Scientist: The target is a GrpE protein homolog from Zoopagomycota: MRAARVLAPATRAYSSEGANEAKDSAKTETPEKSEKDLLAEKDKQIAELKDQYLRALADTENVRQQMRRQVEETSQFAIRKFAKDLLDTVDVLGMALQSVPKAKLEAEDACPTLKSLHVGVSMTEAELLKALKRHGVEPFDALNQPFDPNMHQAMFQAPVPGKEPGTVFQVEKRGFTIKERVLRPAQVGVVKSN

The starting minibinder is: MSRRRYRVEISISAPMTERQARELVDAIERDGGARVTSVRRAGDDDDDDARYVIVAEQDDDTDRPAEVAEAWLAERFGGQRFSLYAQKKEIAD

Folding the sequences together gives this model.
């Protein structure tokens, strides 16, 4: 047992009054009513510990709520930025589809390989848009709408006969929303104001 | 004797900070002959592309506020992409 670092679990109860023993007997002794005074002191200690415990529970809950909010904000930011980056791919797919004139696709002697490739690219765009939609990312229509600086970015202006100034007459890049917030504005041409 | 007043709304997309937006407002008021009544950022605060809407009032039927803004942007962002669209409306008192 010697030179040993033996840890023994010890529980014990003792009823002796005035037994000021080493572990926790820093308190000053009181007269003949030391048992009642010790009980009152222990009751005060219990109340203090209970108060500390309740405060610690409240602090823990506050930290949990703060962390939950921080995780949600981080997740929302990551999803928006990633989805915004994917919109460039959507744009390129659209450009690829537009690079083939409809006449070449609809001609009687149209190349079957070209038609099949065009269908495949079209389906790829559609599947990408569906995936974006599952996460709340949707395009919006800007053509022929009044210019709205919240939704549209004016890339150029031109006079357009027969259209009211401030109307979007051309869409260069589609705008997208994520859960009804603008993810990317539509890049548009606007009828010149005079 | 002129009672004609104009409201101009200048919509800007440029990689400018909020401080630069205030500097632009100062340039419009100093050189554009207009009083800026509001400035707001359009879109989300965490977007990389800043879009600003500047509203100003002027007594003259000129495009000077928009011309000042365009020159200011070209001087500072000419090597980058920026855009500007202005609408001017006569206002009644």
């Amino acid at each position: 047992m010697r030179a040993a670092r033996v840890l023994a679990p010890a529980t014990r109860a003792y009823s002796s009054e005035g037994a000021n023993e080493a572990k926790d007997s820093a308190k000053t002794e009181t007269p003949e009513k030391s048992e009642k005074d010790l009980l009152a002191e222990k009751d005060k200690q219990i109340a203090e510990l209970k108060d500390q415990y309740l405060r610690a529970l409240a602090d823990t809950e506050n930290v949990r709520q703060q962390m939950r909010r921080q995780v949600e904000e981080t997740s929302q930011f990551a999803i928006r930025k990633f989805a915004k980056d994917l919109l460039d791919t959507v744009d390129v797919l659209g450009m690829a589809l537009q690079s083939v004139p409809k006449a070449k696709l609809e001609a009687e002697d149209a190349c079957p390989t070209l038609k099949s490739l065009h269908v495949g690219v079209s389906m790829t765009e559609a599947e990408l848009l569906k995936a974006l939609k599952r996460h709340g990312v949707e395009p919006f229509d800007a053509l022929n709408q009044p210019f709205d600086p919240n939704m549209h970015q004016a890339m150029f202006q031109a006079p357009v006969p027969g259209k009211e100034p401030g109307t979007v007459f051309q869409v260069e890049k589609r705008g997208f929303t994520i859960k009804e917030r603008v993810l990317r504005p539509a890049q548009v041409g606007v009828v010149k104001s005079n | 004797m002129s009672r004609r007043r104009y409201r101009v709304e200048i919509s800007i997309s440029a990689p400018m900070t909020e401080r630069q937006a205030r500097e632009l407002v100062d340039a419009i008021e100093r050189d554009g002959g207009a009083r800026v009544t509001s400035v707001r950022r359009a879109g989300d605060d965490d977007d990389d592309d800043a879009r600003y809407v500047i509203v100003a009032e002027q007594d003259d039927d000129t495009d000077r506020p928009a011309e000042v803004a365009e020159a200011w942007l070209a001087e500072r962002f000419g090597g980058q992409r920026f855009s500007l669209y202005a609408q001017k409306k006569e206002i009644a008192d």

Colleague: All structures and binding outcomes here are computed predictions, and none has been measured.

Scientist: If you tried D44->E and R51->A in the binder, what would you anticipate for binding?

Colleague: A steep predicted decline, so the parent sequence stays. Loop residue D44 forms salt bridges with the target's R80 and R181, while strand residue R51 hydrogen-bonds to the backbone of its P149 and N150 and rests on P185. The variant cannot be placed reliably. Glutamate keeps the charge, whereas alanine removes arginine's reach and donors, so R51->A is my unproven suspect.

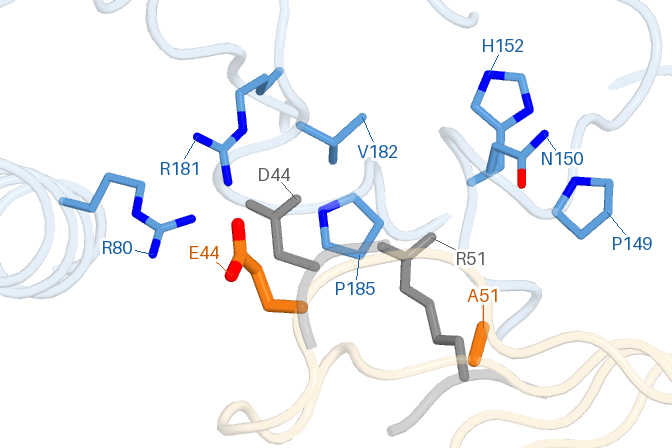
R51->A and D44->E, overlaid on the parent pose, with old side chains gray, new ones orange and target residues, including R80, P149 and N150, blue. Dashes in these pictures mark polar contacts in a single prediction; some don't hold up in repeat predictions, and the text doesn't count them.

Scientist: Do E9->Q, S11->A and D60->G improve binding, or are they a liability?

Colleague: They improve predicted binding, and this variant becomes the parent sequence. On the binder's first strand, Q9 now grazes the target's P149, and A11 sits against its F147 as serine did. Binder A86 gains a backbone hydrogen bond to target S193, while position 60 stays off the interface. Shedding a charge and a hydroxyl may suit those nonpolar rings, though no mutation is isolated.

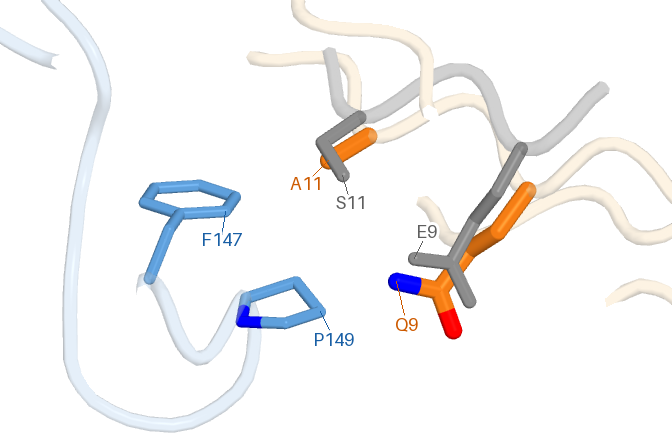
S11->A and E9->Q beside target F147 and P149.

Scientist: Do R40->K, D44->H and D47->K bring about stronger binding than the parent sequence?

Colleague: No, modelled binding weakens, and they are dropped. K40 loses arginine's hydrogen bond to the target's N150. H44 trades salt bridges with target R80 and R181 for contact with V182 and L183, and K47 gives up the salt bridge to target K84. The binder's acidic loop faces a basic patch, so making it more positive plausibly hurts.

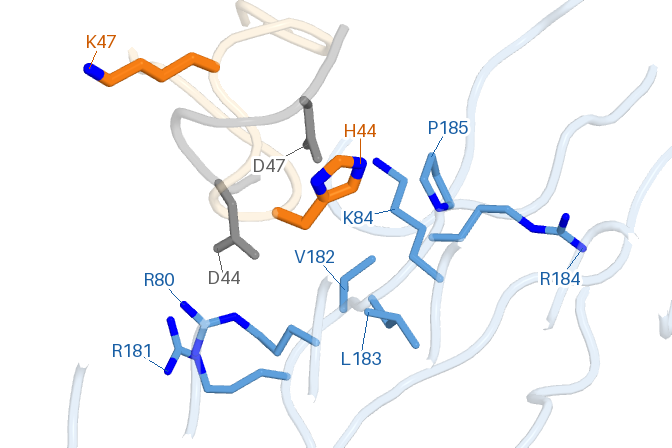
D44->H and D47->K near target R80, K84, R181 and L183.

Scientist: Could you check whether D47->L, V53->F and Q87->S give the target a stronger partner?

Colleague: No, a much weaker one is predicted. L47 still meets the target's K84, through packing and a backbone hydrogen bond, but without the charge pairing. F53 extends valine's contact with target P149 to N150, and S87 keeps only a faint touch on S193. Elsewhere, binder S13, Y85 and A86 lose hydrogen bonds to target Q153, V191 and S193, suggesting that the binder's sheet sits less well.

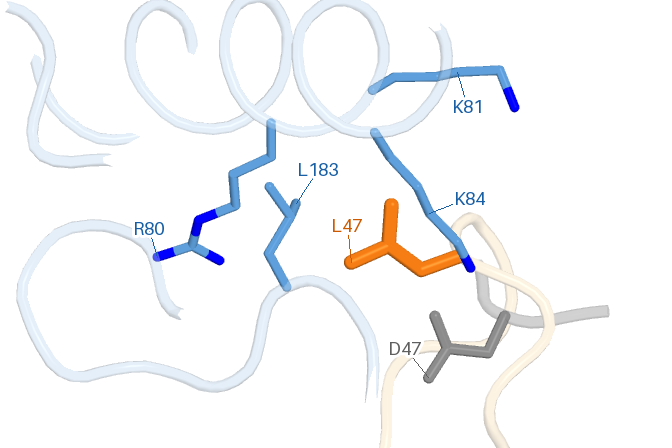
D47->L near target R80, K81 and K84.

Scientist: Is a variant with V8->Y, Q9->Y, A56->L and R81->Y worth synthesizing for tighter binding?

Colleague: No, it is expected to bind far worse, and no dependable complex emerges. In the parent sequence, strand residues V8 and A56 have no lasting target contact, while Q9 and R81 only brush the target's P149 and M155. Those contacts don't explain the drop, though the added bulk might disturb the binder's fold.

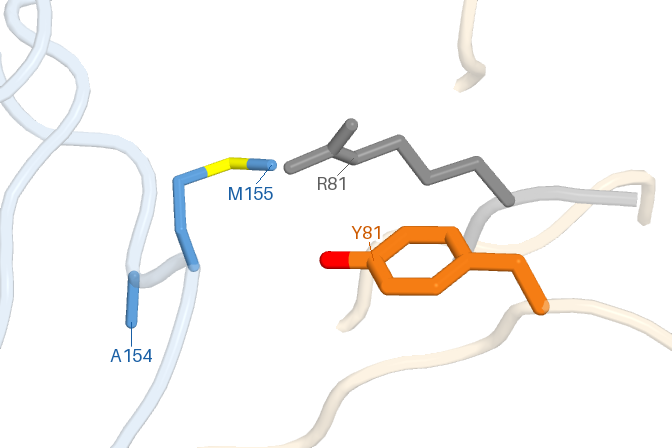
R81->Y beside target A154 and M155.

Scientist: What would you anticipate from Q9->V, A11->I and R51->Q?

Colleague: A large decline in predicted binding, with the binder's position left uncertain. Q9 has little contact to lose, but branched isoleucine may crowd the target's F147, where alanine fits. Glutamine is shorter than R51 and may miss the backbone of target P149 and N150. Both replacements of R51 accompany large losses, though neither comes alone.

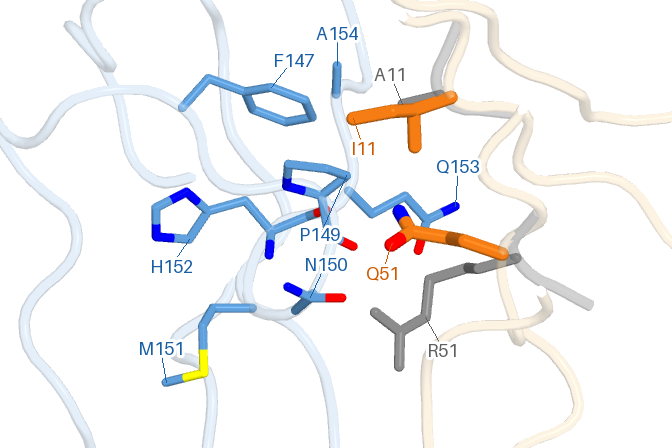
R51->Q and A11->I, overlaid on the parent pose, near target F147, P149 and N150.

Scientist: Are D47->V and Y85->W a help or a liability?

Colleague: A serious liability in the prediction, which gives no trustworthy docking. Valine cannot keep D47's salt bridge with the target's K84. Y85, on the binder's fourth strand, nestles among target F147, A154, Q157 and V190 and hydrogen-bonds to the backbone of G166 and V191. Tryptophan is larger and lacks the hydroxyl, so it may fit that pocket poorly.

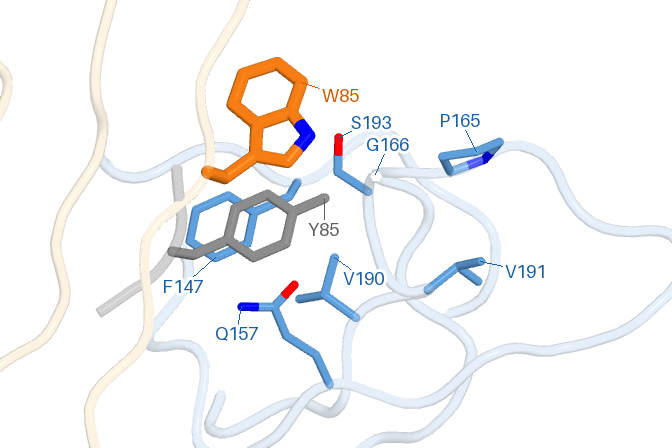
Y85->W among target F147, Q157, G166 and V191.

Scientist: Does combining Q9->F, A42->V, Y85->W and A86->E strengthen binding?

Colleague: No, computed binding weakens sharply, again without a credible pose. Q9 and A42 only skim the target's loop around P149, and A86 bonds to its S193 through the backbone, which glutamate could also do. Losing the tyrosine's pocket contacts seems the likeliest cause, though other mutations cloud the comparison.

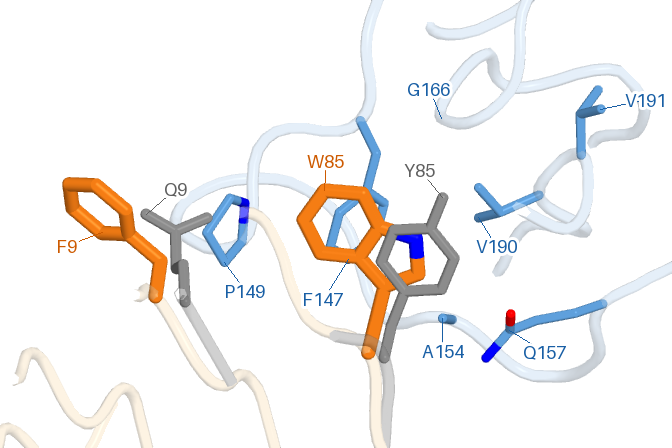
Y85->W and Q9->F near target F147, P149 and V190.

Scientist: Would M1->G and A42->L give the target a stronger partner?

Colleague: Yes, a stronger one is predicted, and this is the new parent sequence. Position 1 stays clear of the target, and L42, on the second strand, touches the target's P149 and N150 as lightly as alanine did. The contacts offer no clear reason for the gain.

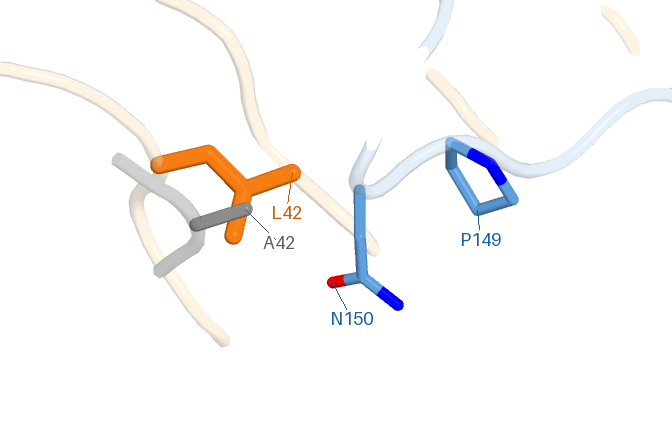
A42->L beside target P149 and N150.

Scientist: Is the variant with S13->D and Y85->F worth making?

Colleague: No, its predicted binding is far worse. D13 still lies against the target's Q153 but loses serine's hydrogen bond. F85 keeps most of the ring packing, yet the hydrogen bonds to target G166, V191 and S193 vanish, as does binder A86's bond to S193. I infer that the pocket wants a hydroxyl as well as a ring, although D13 may share the blame.

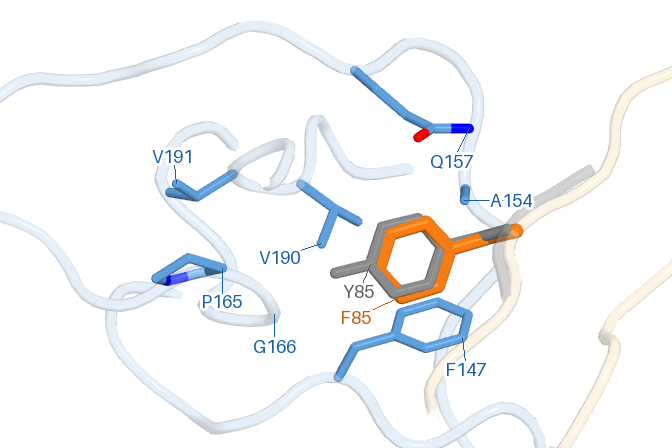
Y85->F among target F147, Q157, G166 and V191.

Scientist: If you tried R40->V, D44->N, L84->V and Y85->K, what would you expect?

Colleague: A severe predicted decline, with no settled binding mode. Valine cannot reproduce R40's hydrogen bond to the target's N150, and asparagine lacks the charge that pairs D44 with target K84 in the current parent. Binder L84 bonds through its backbone to target Q157. Lysine at 85 would put a charge in the tyrosine's largely nonpolar pocket. Any of these could contribute.

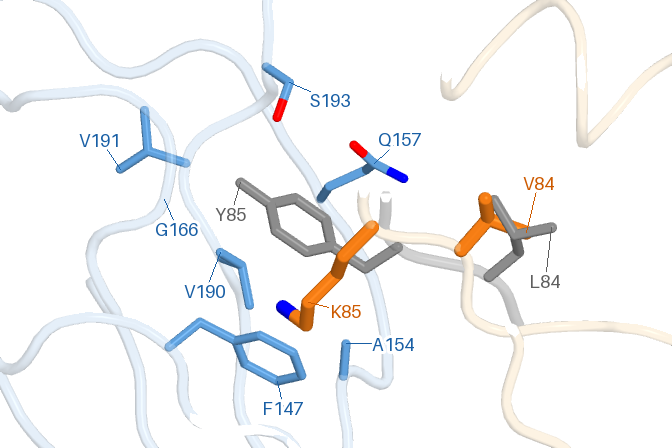
Y85->K and L84->V, overlaid on the parent pose, near target F147, Q157 and V190.

Scientist: Do D48->E, R81->F and L84->V improve binding or harm it?

Colleague: They harm modelled binding greatly. Position 48 makes no stable contact either way. F81 reaches the target's M155 and F156, which arginine does not, and V84 keeps the backbone bond to target Q157. However, binder S13 swaps its side-chain hydrogen bond and packing with target Q153 for a backbone bond, and Y85 loses its bond to target G166. The sheet may have shifted.

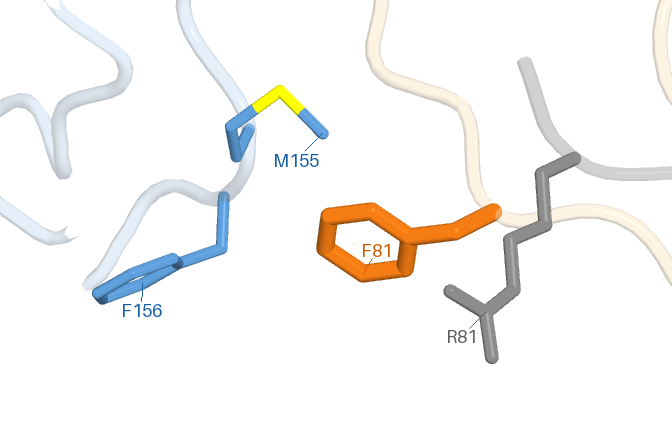
R81->F beside target M155 and F156.

Scientist: Do S13->F, A74->K and A86->W bring about stronger binding?

Colleague: No, predicted binding weakens. F13 packs against the target's Q153 and M155 but cannot make serine's hydrogen bond to Q153. Helix position 74 stays away from the target, and W86 retains the backbone bond to its S193. Extra packing at 13 may be a poor trade for the polar link.

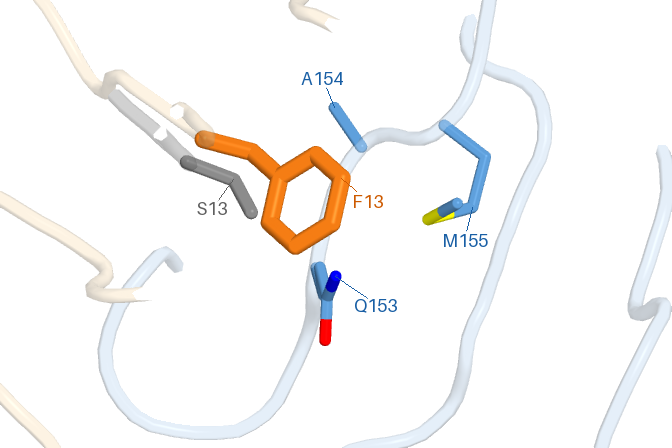
S13->F beside target Q153 and M155.

Scientist: Could you check whether L84->V with D93->Q makes a stronger partner?

Colleague: It makes a far weaker one computationally, with no convincing placement. D93, at the binder's tail, has no persistent target contact, and valine can make L84's backbone bond to the target's Q157, so contacts don't explain this. Still, every variant carrying V84 fares very badly, hinting that leucine helps hold this strand in position.

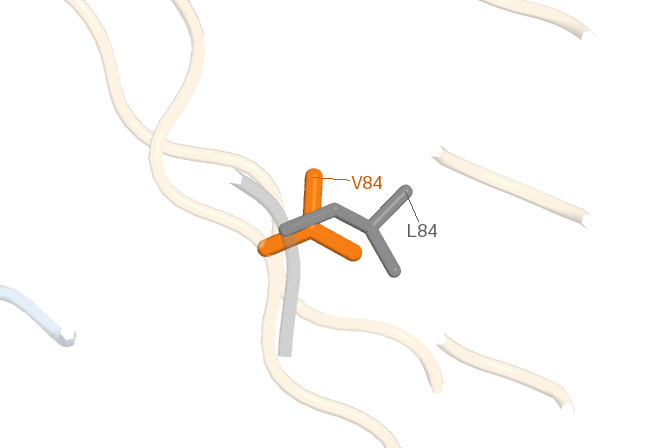
L84->V, with no target residue close enough to draw.

Scientist: Is a variant with I10->M, P65->A, R81->F and F82->I worth synthesizing?

Colleague: Yes, likely so: predicted binding improves, and it becomes the parent sequence. Loop residue F81 packs against the target's M155, a natural nonpolar pairing that arginine was not providing. Positions 10, 65 and 82 stay out of contact, and Y85 loses its bond to target S193, which is apparently dispensable. F81 may help, but it also appeared in the poor variant with V84, and the other mutations could act through the fold.

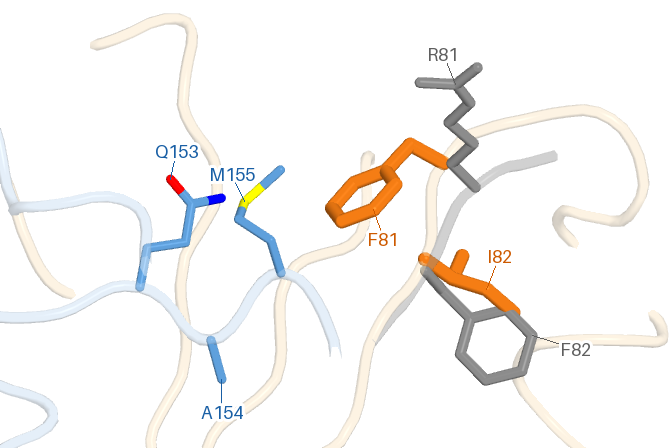
R81->F and F82->I near target Q153, A154 and M155.

Scientist: What outcome would you anticipate for S13->F, L42->E, Q58->P and Y85->F?

Colleague: A major predicted decline, leaving the complex unresolved. The phenylalanines remove the hydroxyls that link S13 to the target's Q153 and Y85 to its G166 and V191. E42 puts a charge where leucine grazes target P149 and N150. Q58 has no lasting target contact, but proline could disrupt its strand. These effects cannot be separated.

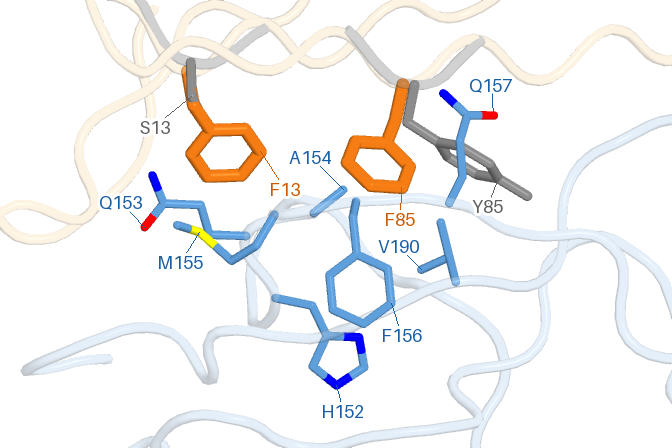
Y85->F and S13->F, overlaid on the parent pose, near target Q153, M155 and V190.

Scientist: Do D48->E and A92->P improve binding, or are they a liability?

Colleague: Neither; predicted binding is about the same, so the parent sequence stays. Both loop positions lack sustained target contact before and after, which may explain the tolerance. Binder D44 picks up a salt bridge with the target's K84, without evident benefit.

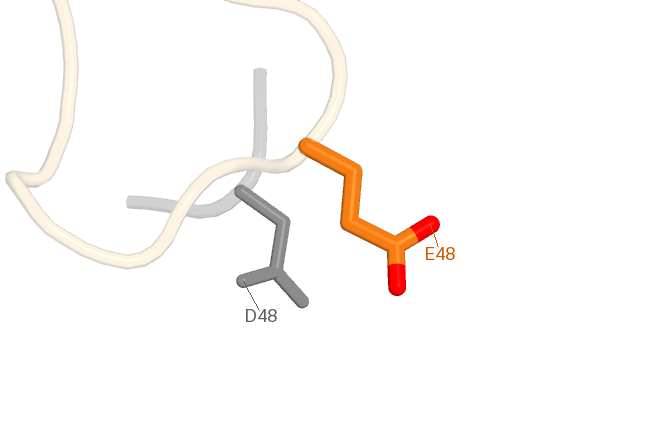
D48->E, with no target residue close enough to draw.

Scientist: Which design comes out best overall?

Colleague: The one carrying M1->G, E9->Q, I10->M, S11->A, A42->L, D60->G, P65->A, R81->F and F82->I. It has a confidently modelled interface and is predicted to bind far better than the start. Its sequence is: GSRRRYRVQMAISAPMTERQARELVDAIERDGGARVTSVRRLGDDDDDDARYVIVAEQDGDTDRAAEVAEAWLAERFGGQFISLYAQKKEIAD

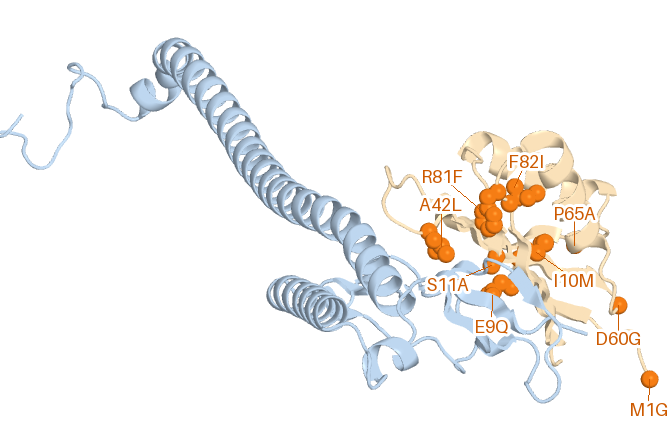
The final complex, with the target pale blue, the binder pale orange and side chains that differ from the start as orange spheres.

Scientist: So what does this target want from a binder?

Colleague: The predictions favor tyrosine at binder position 85, its ring against target F147, A154, Q157 and V190 and its hydroxyl bonding to the backbone of G166 and V191. Beside it, S83 and L84 hydrogen-bond to target A154 and Q157. They also favor a small hydroxyl at 13 for target Q153, arginines at 40 and 51 for the P149 and N150 loop, and acids at 44 and 47 for target R80 and K84. Compact A11 and V53 suit target F147 and P149, as does uncharged Q9 by that proline, and F81 can cover target M155.

The predictions argue against replacing Y85 or R51, putting valine at 84, adding bulk at 11 or 13, or removing the charges at 44 and 47. Since the mutations always come in groups, each preference remains an inference.